# Design review: a nanobody against the HigA antidote protein

The target is a bacterial addiction module antidote protein of the HigA family.

Target sequence: MSRPAVHPGKILAGELLQLGVSPTELSRLINVPPNRITQIIHGRRNITGDTALRLGHWFRNSAQFWLNLQSAYDISLAEEKAGDEIEKLPVRGDPANTSESPHQRRKMGGGR

Starting nanobody: EVQLVESGGGVVQPGRSLRLSCAASGFSFNNFGMHWVRQAPGKGLEWIGNILLGTYKEYNPSLKSLVTISRDDSTNTLYLQMNSLRAEDTAIYYCARDQFFTFSIEGFDYWGKGTLVTVSS

Predicted structure:
């Protein structure tokens, strides 16, 4: 069901704290600029394919894990902002949601 | 092939504690979200909580004070610790895998068979 969006950086930060590895040290270990890791941890930067590959390598898991987390966050945030509006949009192939006339649409919505 | 096998259920007196295990095979825990879910007699599925990697955990707010989720990556085993058990905690307890981090029961792709916990005097 609906839950607060959780940026993958929060999960990364928790794992680094558990391991005793600073964001700066991780940046050196995976050869990225230090601000990349810091920005991800603070939720200001998304995880992209390059970063996901480097994290998957270091954590001995997969790039897909990190990208799936990022995708879930993006969807959750979008649902929070516009989910109700999106649910009211037409779906492909549903004639009940297809209206050619604004006049007809206003009449059907006027008493609601 | 993916398998999830719960164990540790049984009959327990009210007020006691119980730890459930979920042994996983055919996949690495490091790549998925892992969840506990329960179903009391005559009720729907109730989400208990999850764990990601090893440190990120979320719990159902109504159960948060009663449960702890943990895992052991070396044995590929997920745990549910339950404390101060009550008759209403009688349920079948399942572990489940969440590939896409939907955090929705409808999105979990693999489930164990469940283990029955009965809280009775």
């Amino acid at each position: 069901m609906s839950r607060p969006a959780v940026h993958p950086g929060k999960i990364l930060a928790g794992e680094l704290l558990q391991l005793g590895v600073s964001p700066t040290e991780l940046s050196r270990l995976i050869n990225v600029p230090p601000n990349r890791i810091t920005q991800i941890i603070h939720g200001r930067r998304n995880i992209t394919g390059d970063t996901a590959l480097r994290l998957g390598h270091w954590f001995r898991n997969s790039a897909q894990f990190w990208l799936n987390l990022q995708s879930a966050y993006d969807i959750s945030l979008a649902e929070e902002k516009a989910g109700d509006e999106i649910e009211k949009l037409p779906v492909r192939g549903d004639p009940a949601n297809t209206s050619e006339s604004p006049h007809q649409r206003r009449k059907m919505g006027g008493g609601r | 092939e993916v398998q999830l096998v719960e164990s540790g259920g049984g009959v327990v007196q009210p007020g006691r504690s119980l730890r459930l295990s979920c042994a996983a095979s055919g996949f690495s825990f490091n790549n998925f979200g892992m969840h506990w879910v329960r179903q009391a007699p005559g009720k729907g599925l109730e989400w208990i909580g999850n764990i990601l990697l090893g440190t990120y955990k979320e719990y159902n707010p109504s159960l948060k004070s009663l449960v702890t989720i943990s895992r052991d990556d070396s044995t590929n085993t997920l745990y549910l610790q339950m404390n101060s058990l009550r008759a209403e905690d009688t349920a079948i307890y399942y572990c489940a895998r969440d590939q896409f981090f939907t955090f929705s029961i409808e999105g979990f792709d693999y489930w164990g068979k469940g283990t029955l916990v009965t809280v009775s005097s």

All structures and outcomes here are computed predictions, plausible but untested by experiment.

## 1. F101→Y

In the binder's CDR3, F101 (numbered sequentially along the chain) rests against target helix residues F65, N68 and L69. The F101→Y variant is predicted to bind less strongly than the start, which remains the incumbent. Tyrosine keeps the same neighbours, but binder N31 loses a hydrogen bond to target S62. The added hydroxyl may suit this largely nonpolar patch poorly.

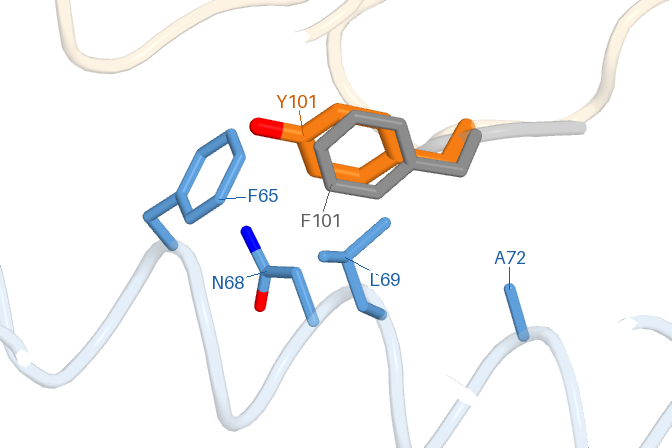
F101→Y, with the old side chain in gray, the new one in orange, and target F65, N68, L69 and A72 in blue. Only one of the repeated predictions is pictured each time, with dashes for its possible hydrogen bonds; the text goes by what most predictions agree on, which may be fewer bonds.

## 2. Y56→K

Y56, in the binder's CDR2, lies across target V6, K10 and I11. Upon Y56→K, the complex is predicted to form far less readily. Lysine retains only I11, and a new salt bridge between binder E58 and target R3 does not compensate. The likely costs are the lost ring surface and a positive charge near target K10.

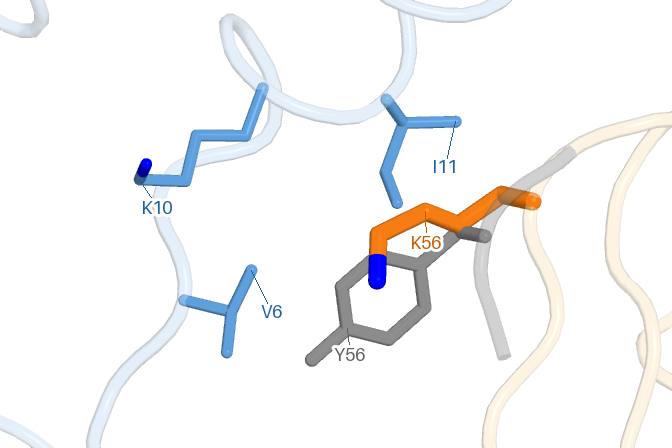
Y56→K beside target V6, K10 and I11.

## 3. L53→Y

CDR2 residue L53 sits against target E15, F65 and W66. On this prediction, L53→Y would make binding weaker. Tyrosine adds target I11, F59 and N61 and hydrogen-bonds to the F59 backbone, but gives up W66, while binder T55 loses its packing against E15. A compact nonpolar fit seems to matter more than reach.

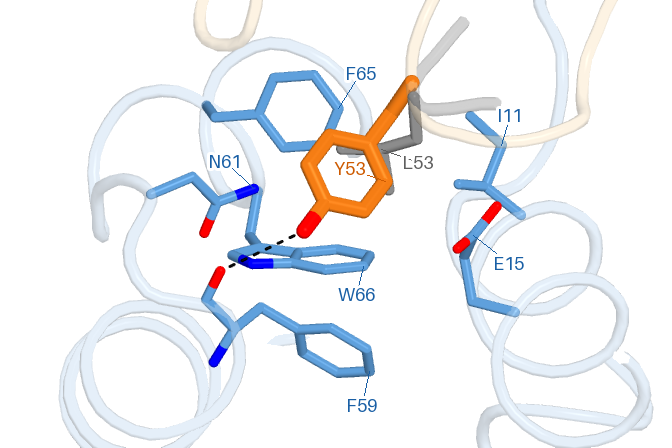
L53→Y among target I11, E15, F59, N61, F65 and W66.

## 4. F103→N

F103 in CDR3 leans on R3 in the target's N-terminal loop. In this model, F103→N appears to leave the binder better at binding the target, and this design becomes the incumbent. Asparagine keeps the R3 contact and hydrogen-bonds to the target's P4 backbone, while binder E58 gains a salt bridge to R3. A smaller, polar side chain plausibly suits this loop's charge and available backbone.

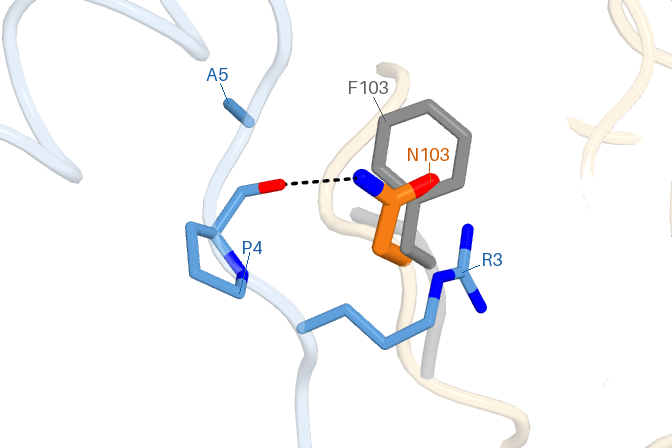
F103→N beside target R3, P4 and A5.

## 5. S104→T

The neighbouring CDR3 residue, S104, has no consistent contact with the target. The S104→T variant is expected to bind about as strongly as the incumbent, and the change is not kept. Threonine only grazes target M1, so its extra methyl group presumably has little to act on.

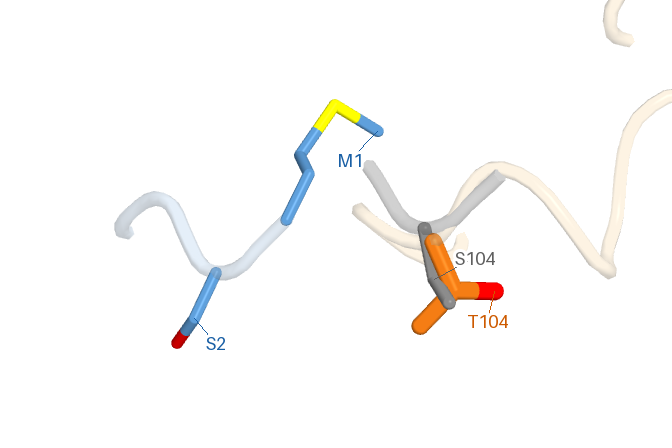
S104→T near target M1 and S2.

## 6. N31→M

N31 in CDR1 hydrogen-bonds to the backbone and side chain of target S62. Upon N31→M, the modelled complex forms far less readily. Methionine touches target N61 but cannot replace the amide's bonds. Binder N30 also loses its backbone bond to N61, and binder F100 its contact with target N68, suggesting that N31 helps seat the surrounding interface.

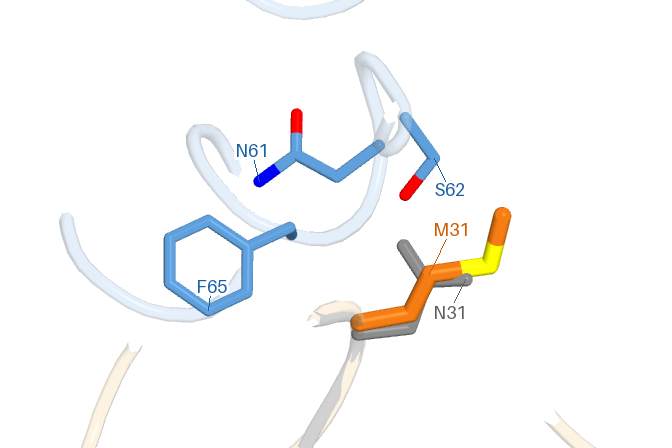
N31→M beside target N61, S62 and F65.

## 7. F101→M

This change puts a flexible chain in place of the binder ring that covers target F65, N68 and L69. On this prediction, F101→M would make binding much weaker. Methionine reaches the same residues, but binder F100 leaves N68 and binder N103 loses its bond to target P4. A rigid, flat ring may be what holds CDR3 in position.

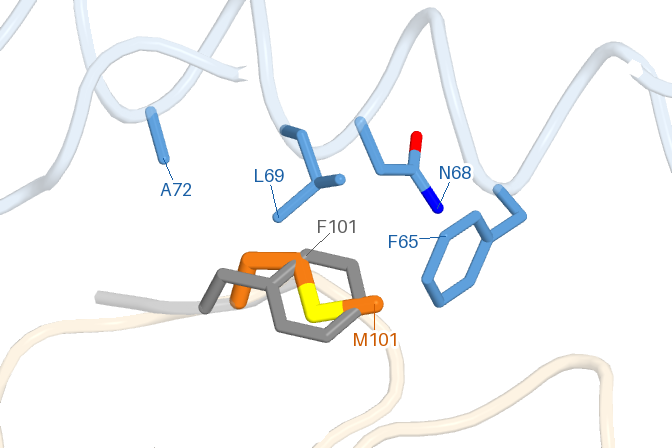
F101→M against target F65, N68, L69 and A72.

## 8. F101→L

Here a branched aliphatic side chain replaces the same ring over target F65, N68 and L69. In this model, F101→L appears to leave the binder worse at binding. Leucine keeps those partners, and binder I105 and E106 gain hydrogen bonds to the target's M1 backbone. However, the losses seen with methionine recur, and binder G54 loses its bond to target E15. Hydrophobicity alone seems insufficient here.

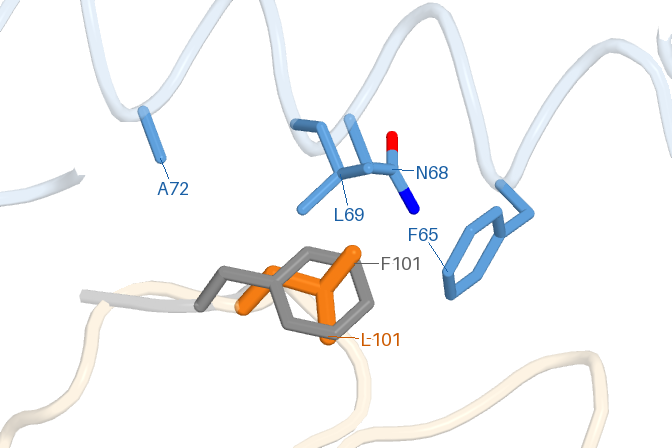
F101→L against target F65, N68, L69 and A72.

## 9. T55→L

T55 in CDR2 touches target E15 and Q18, hydrogen-bonding to E15 through both backbone and hydroxyl. The T55→L variant is predicted to bind less strongly. Leucine preserves the backbone bond and extends to target L19, but the added nonpolar contact apparently does not repay the lost hydroxyl bond.

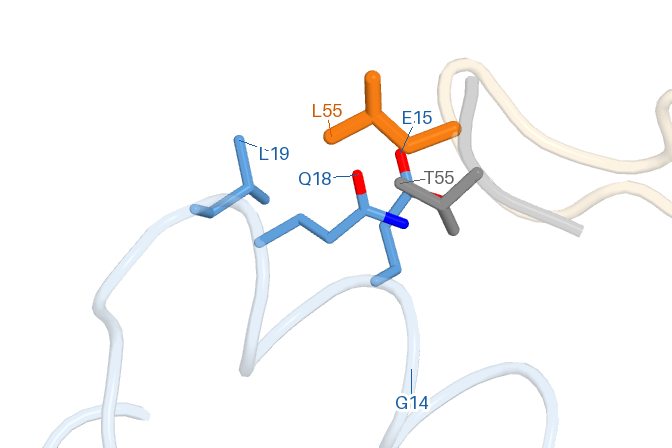
T55→L beside target G14, E15, Q18 and L19.

## 10. E58→Q

In the incumbent, CDR2 residue E58 forms a salt bridge with target R3. Upon E58→Q, the complex is expected to form less readily. Glutamine only brushes R3, although binder W47 picks up target M1. Since the two side chains are similar in size, the missing charge is the likely cause.

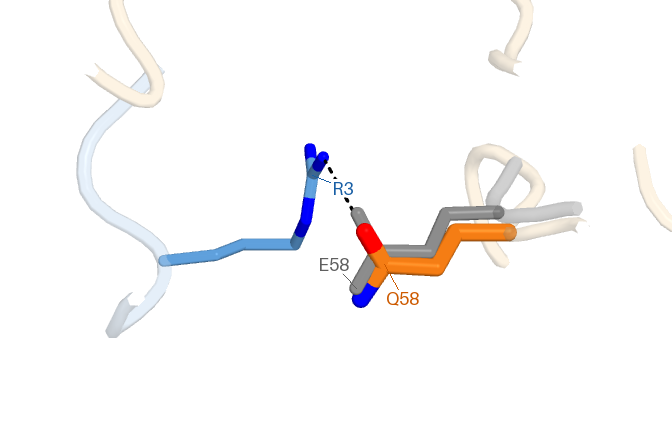
E58→Q opposite target R3.

## 11. L53→H

This design places a polar ring where binder L53 meets target E15, F65 and W66. On this prediction, L53→H would make binding much weaker. Histidine hydrogen-bonds to target N61 but, like tyrosine, loses W66. The backbone bonds from binder N30 to N61 and from binder G54 to E15 also disappear. Polarity beside the target's aromatic residues may unsettle both CDR1 and CDR2.

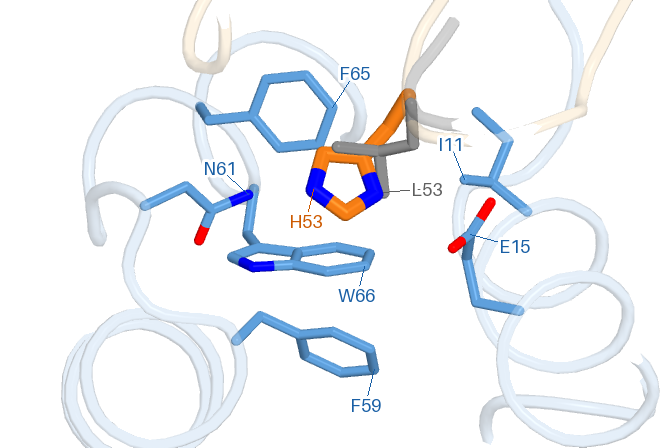
L53→H among target I11, E15, F59, N61, F65 and W66.

## 12. L52→R

L52 in CDR2 contacts target I11. In this model, L52→R appears to leave the binder far worse at binding. Arginine spans target I11 and L69, but binder N30 and N103 lose their respective bonds to target N61 and P4. Placing a charge between hydrophobic side chains probably costs more than the extra reach earns.

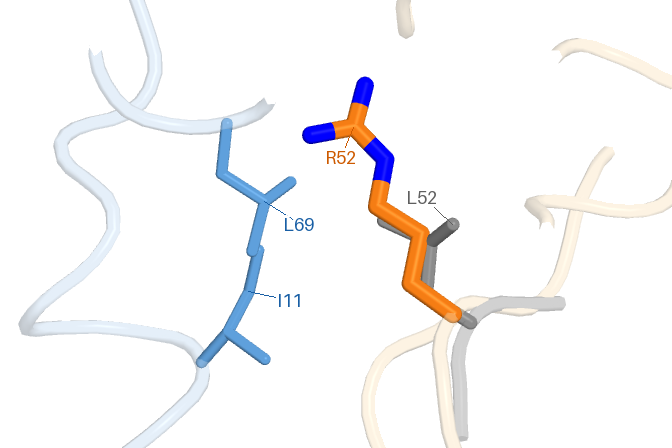
L52→R beside target I11 and L69.

## 13. G54→T

G54 in CDR2 engages the target only through a backbone hydrogen bond to E15. The G54→T variant is predicted to bind more strongly, and it becomes the incumbent, with N103 retained. Threonine keeps the backbone bond and adds side-chain bonds to target E15 and Q18, while binder L53 gains contact with target I11. These gains seem to outweigh the loss of binder N103's bond to target P4.

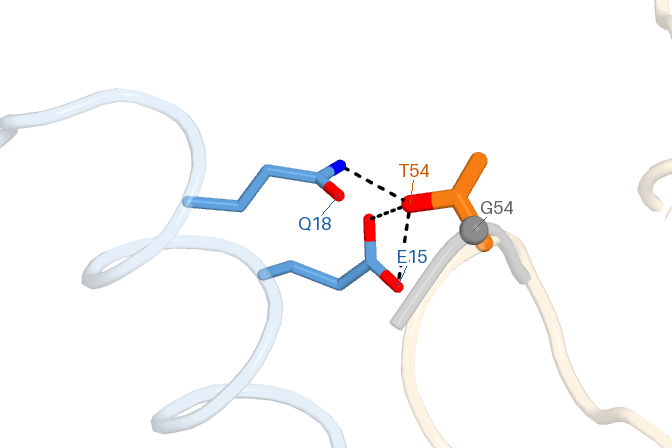
G54→T beside target E15 and Q18.

## 14. N31→P

Binder N31 still hydrogen-bonds to target S62 in the new incumbent. Upon N31→P, the complex is predicted to form far less readily. Proline merely skims target S62 and F65. Binder N30 bonds to target R60 instead of N61, and binder L53 and F100 lose target I11 and N68, respectively. As with methionine, the missing amide is a likely cause, perhaps compounded by a constrained backbone.

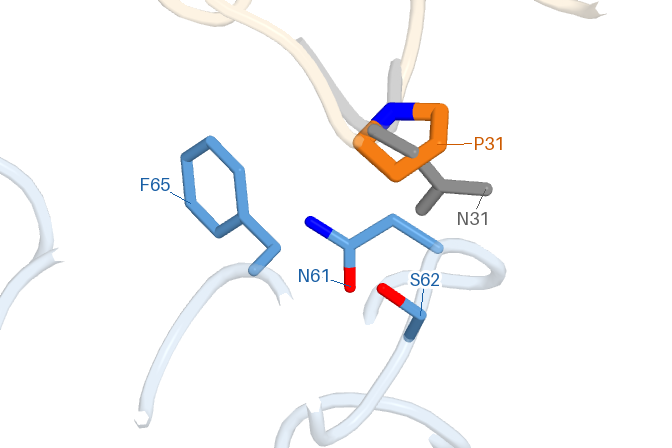
N31→P beside target N61, S62 and F65.

## 15. L53→I

Binder L53 now nestles against target I11, E15, F65 and W66. On this prediction, L53→I would make binding weaker. Isoleucine keeps all these partners, and only binder F100's contact with target N68 is lost. The contacts do not clearly explain the result, though branching closer to the backbone may alter the fit.

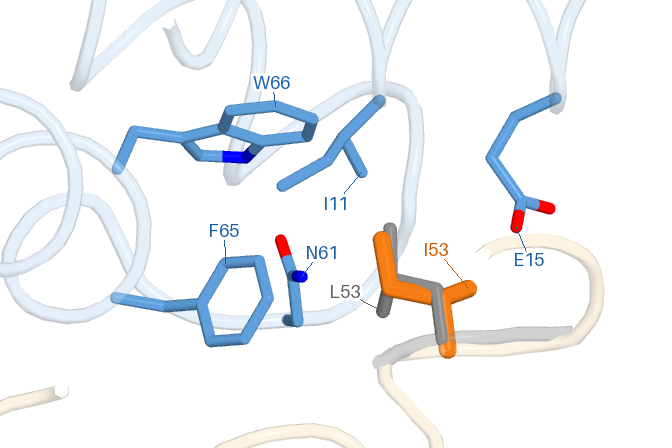
L53→I among target I11, E15, N61, F65 and W66.

## 16. L52→I

The same isomer swap is made at binder L52, which touches only target I11. In this model, L52→I appears to leave the binder better at binding, and the change is kept. Isoleucine holds I11 and also reaches target F65 and L69. Its shape probably lets it bridge these hydrophobic residues without the charge that arginine brings.

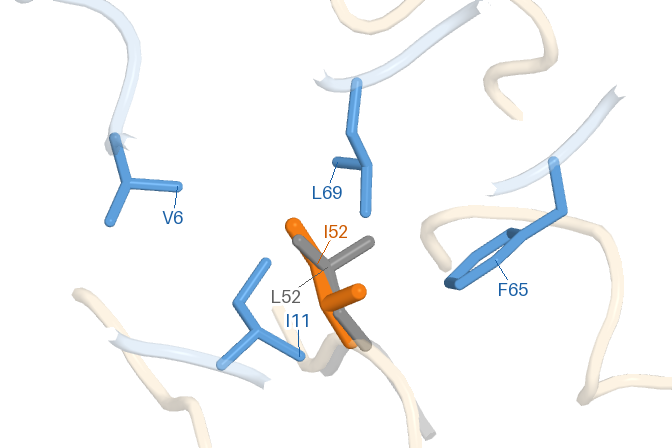
L52→I among target V6, I11, F65 and L69.

## What the predictions favor

The best design combines F103→N, G54→T and L52→I. It is predicted to bind far better than the start, with a confidently modelled interface.

Its sequence: EVQLVESGGGVVQPGRSLRLSCAASGFSFNNFGMHWVRQAPGKGLEWIGNIILTTYKEYNPSLKSLVTISRDDSTNTLYLQMNSLRAEDTAIYYCARDQFFTNSIEGFDYWGKGTLVTVSS

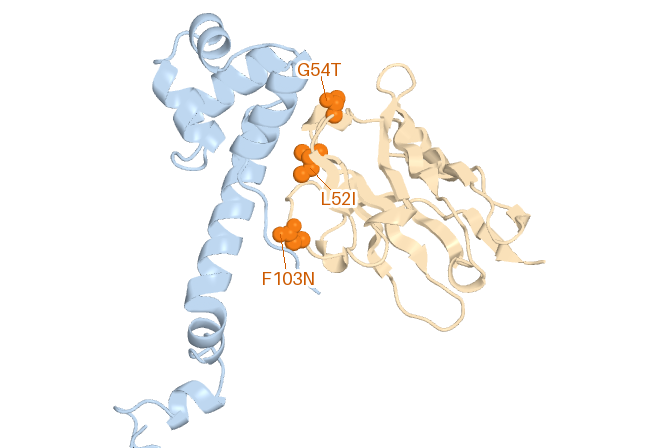
The final complex, with the target in pale blue, the binder in pale orange and the side chains that differ from the start as orange spheres.

Over the target's hydrophobic surface of V6, I11, F65, W66 and L69, the predictions favor closely fitted binder side chains: isoleucine at 52, leucine at 53, tyrosine at 56 and phenylalanine at 101. Shape matters, since the same isomer swap is favored at 52 and disfavored at 53.

Around that surface, they favor matched polar groups. Binder T54 and T55 offer hydroxyls to the target's E15 and Q18 region, binder N31 offers an amide to target S62, and binder N103 and the negatively charged E58 engage the target loop at R3 and P4. Binder position 104 appears indifferent between serine and threonine.

In the binder, the predictions argue against positive charge at 52 or 56, polar rings at 53, and a hydroxylated or nonaromatic replacement at 101. They also disfavor neutralizing E58 or trading the side-chain hydrogen bonds at 31 and 55 for nonpolar contact.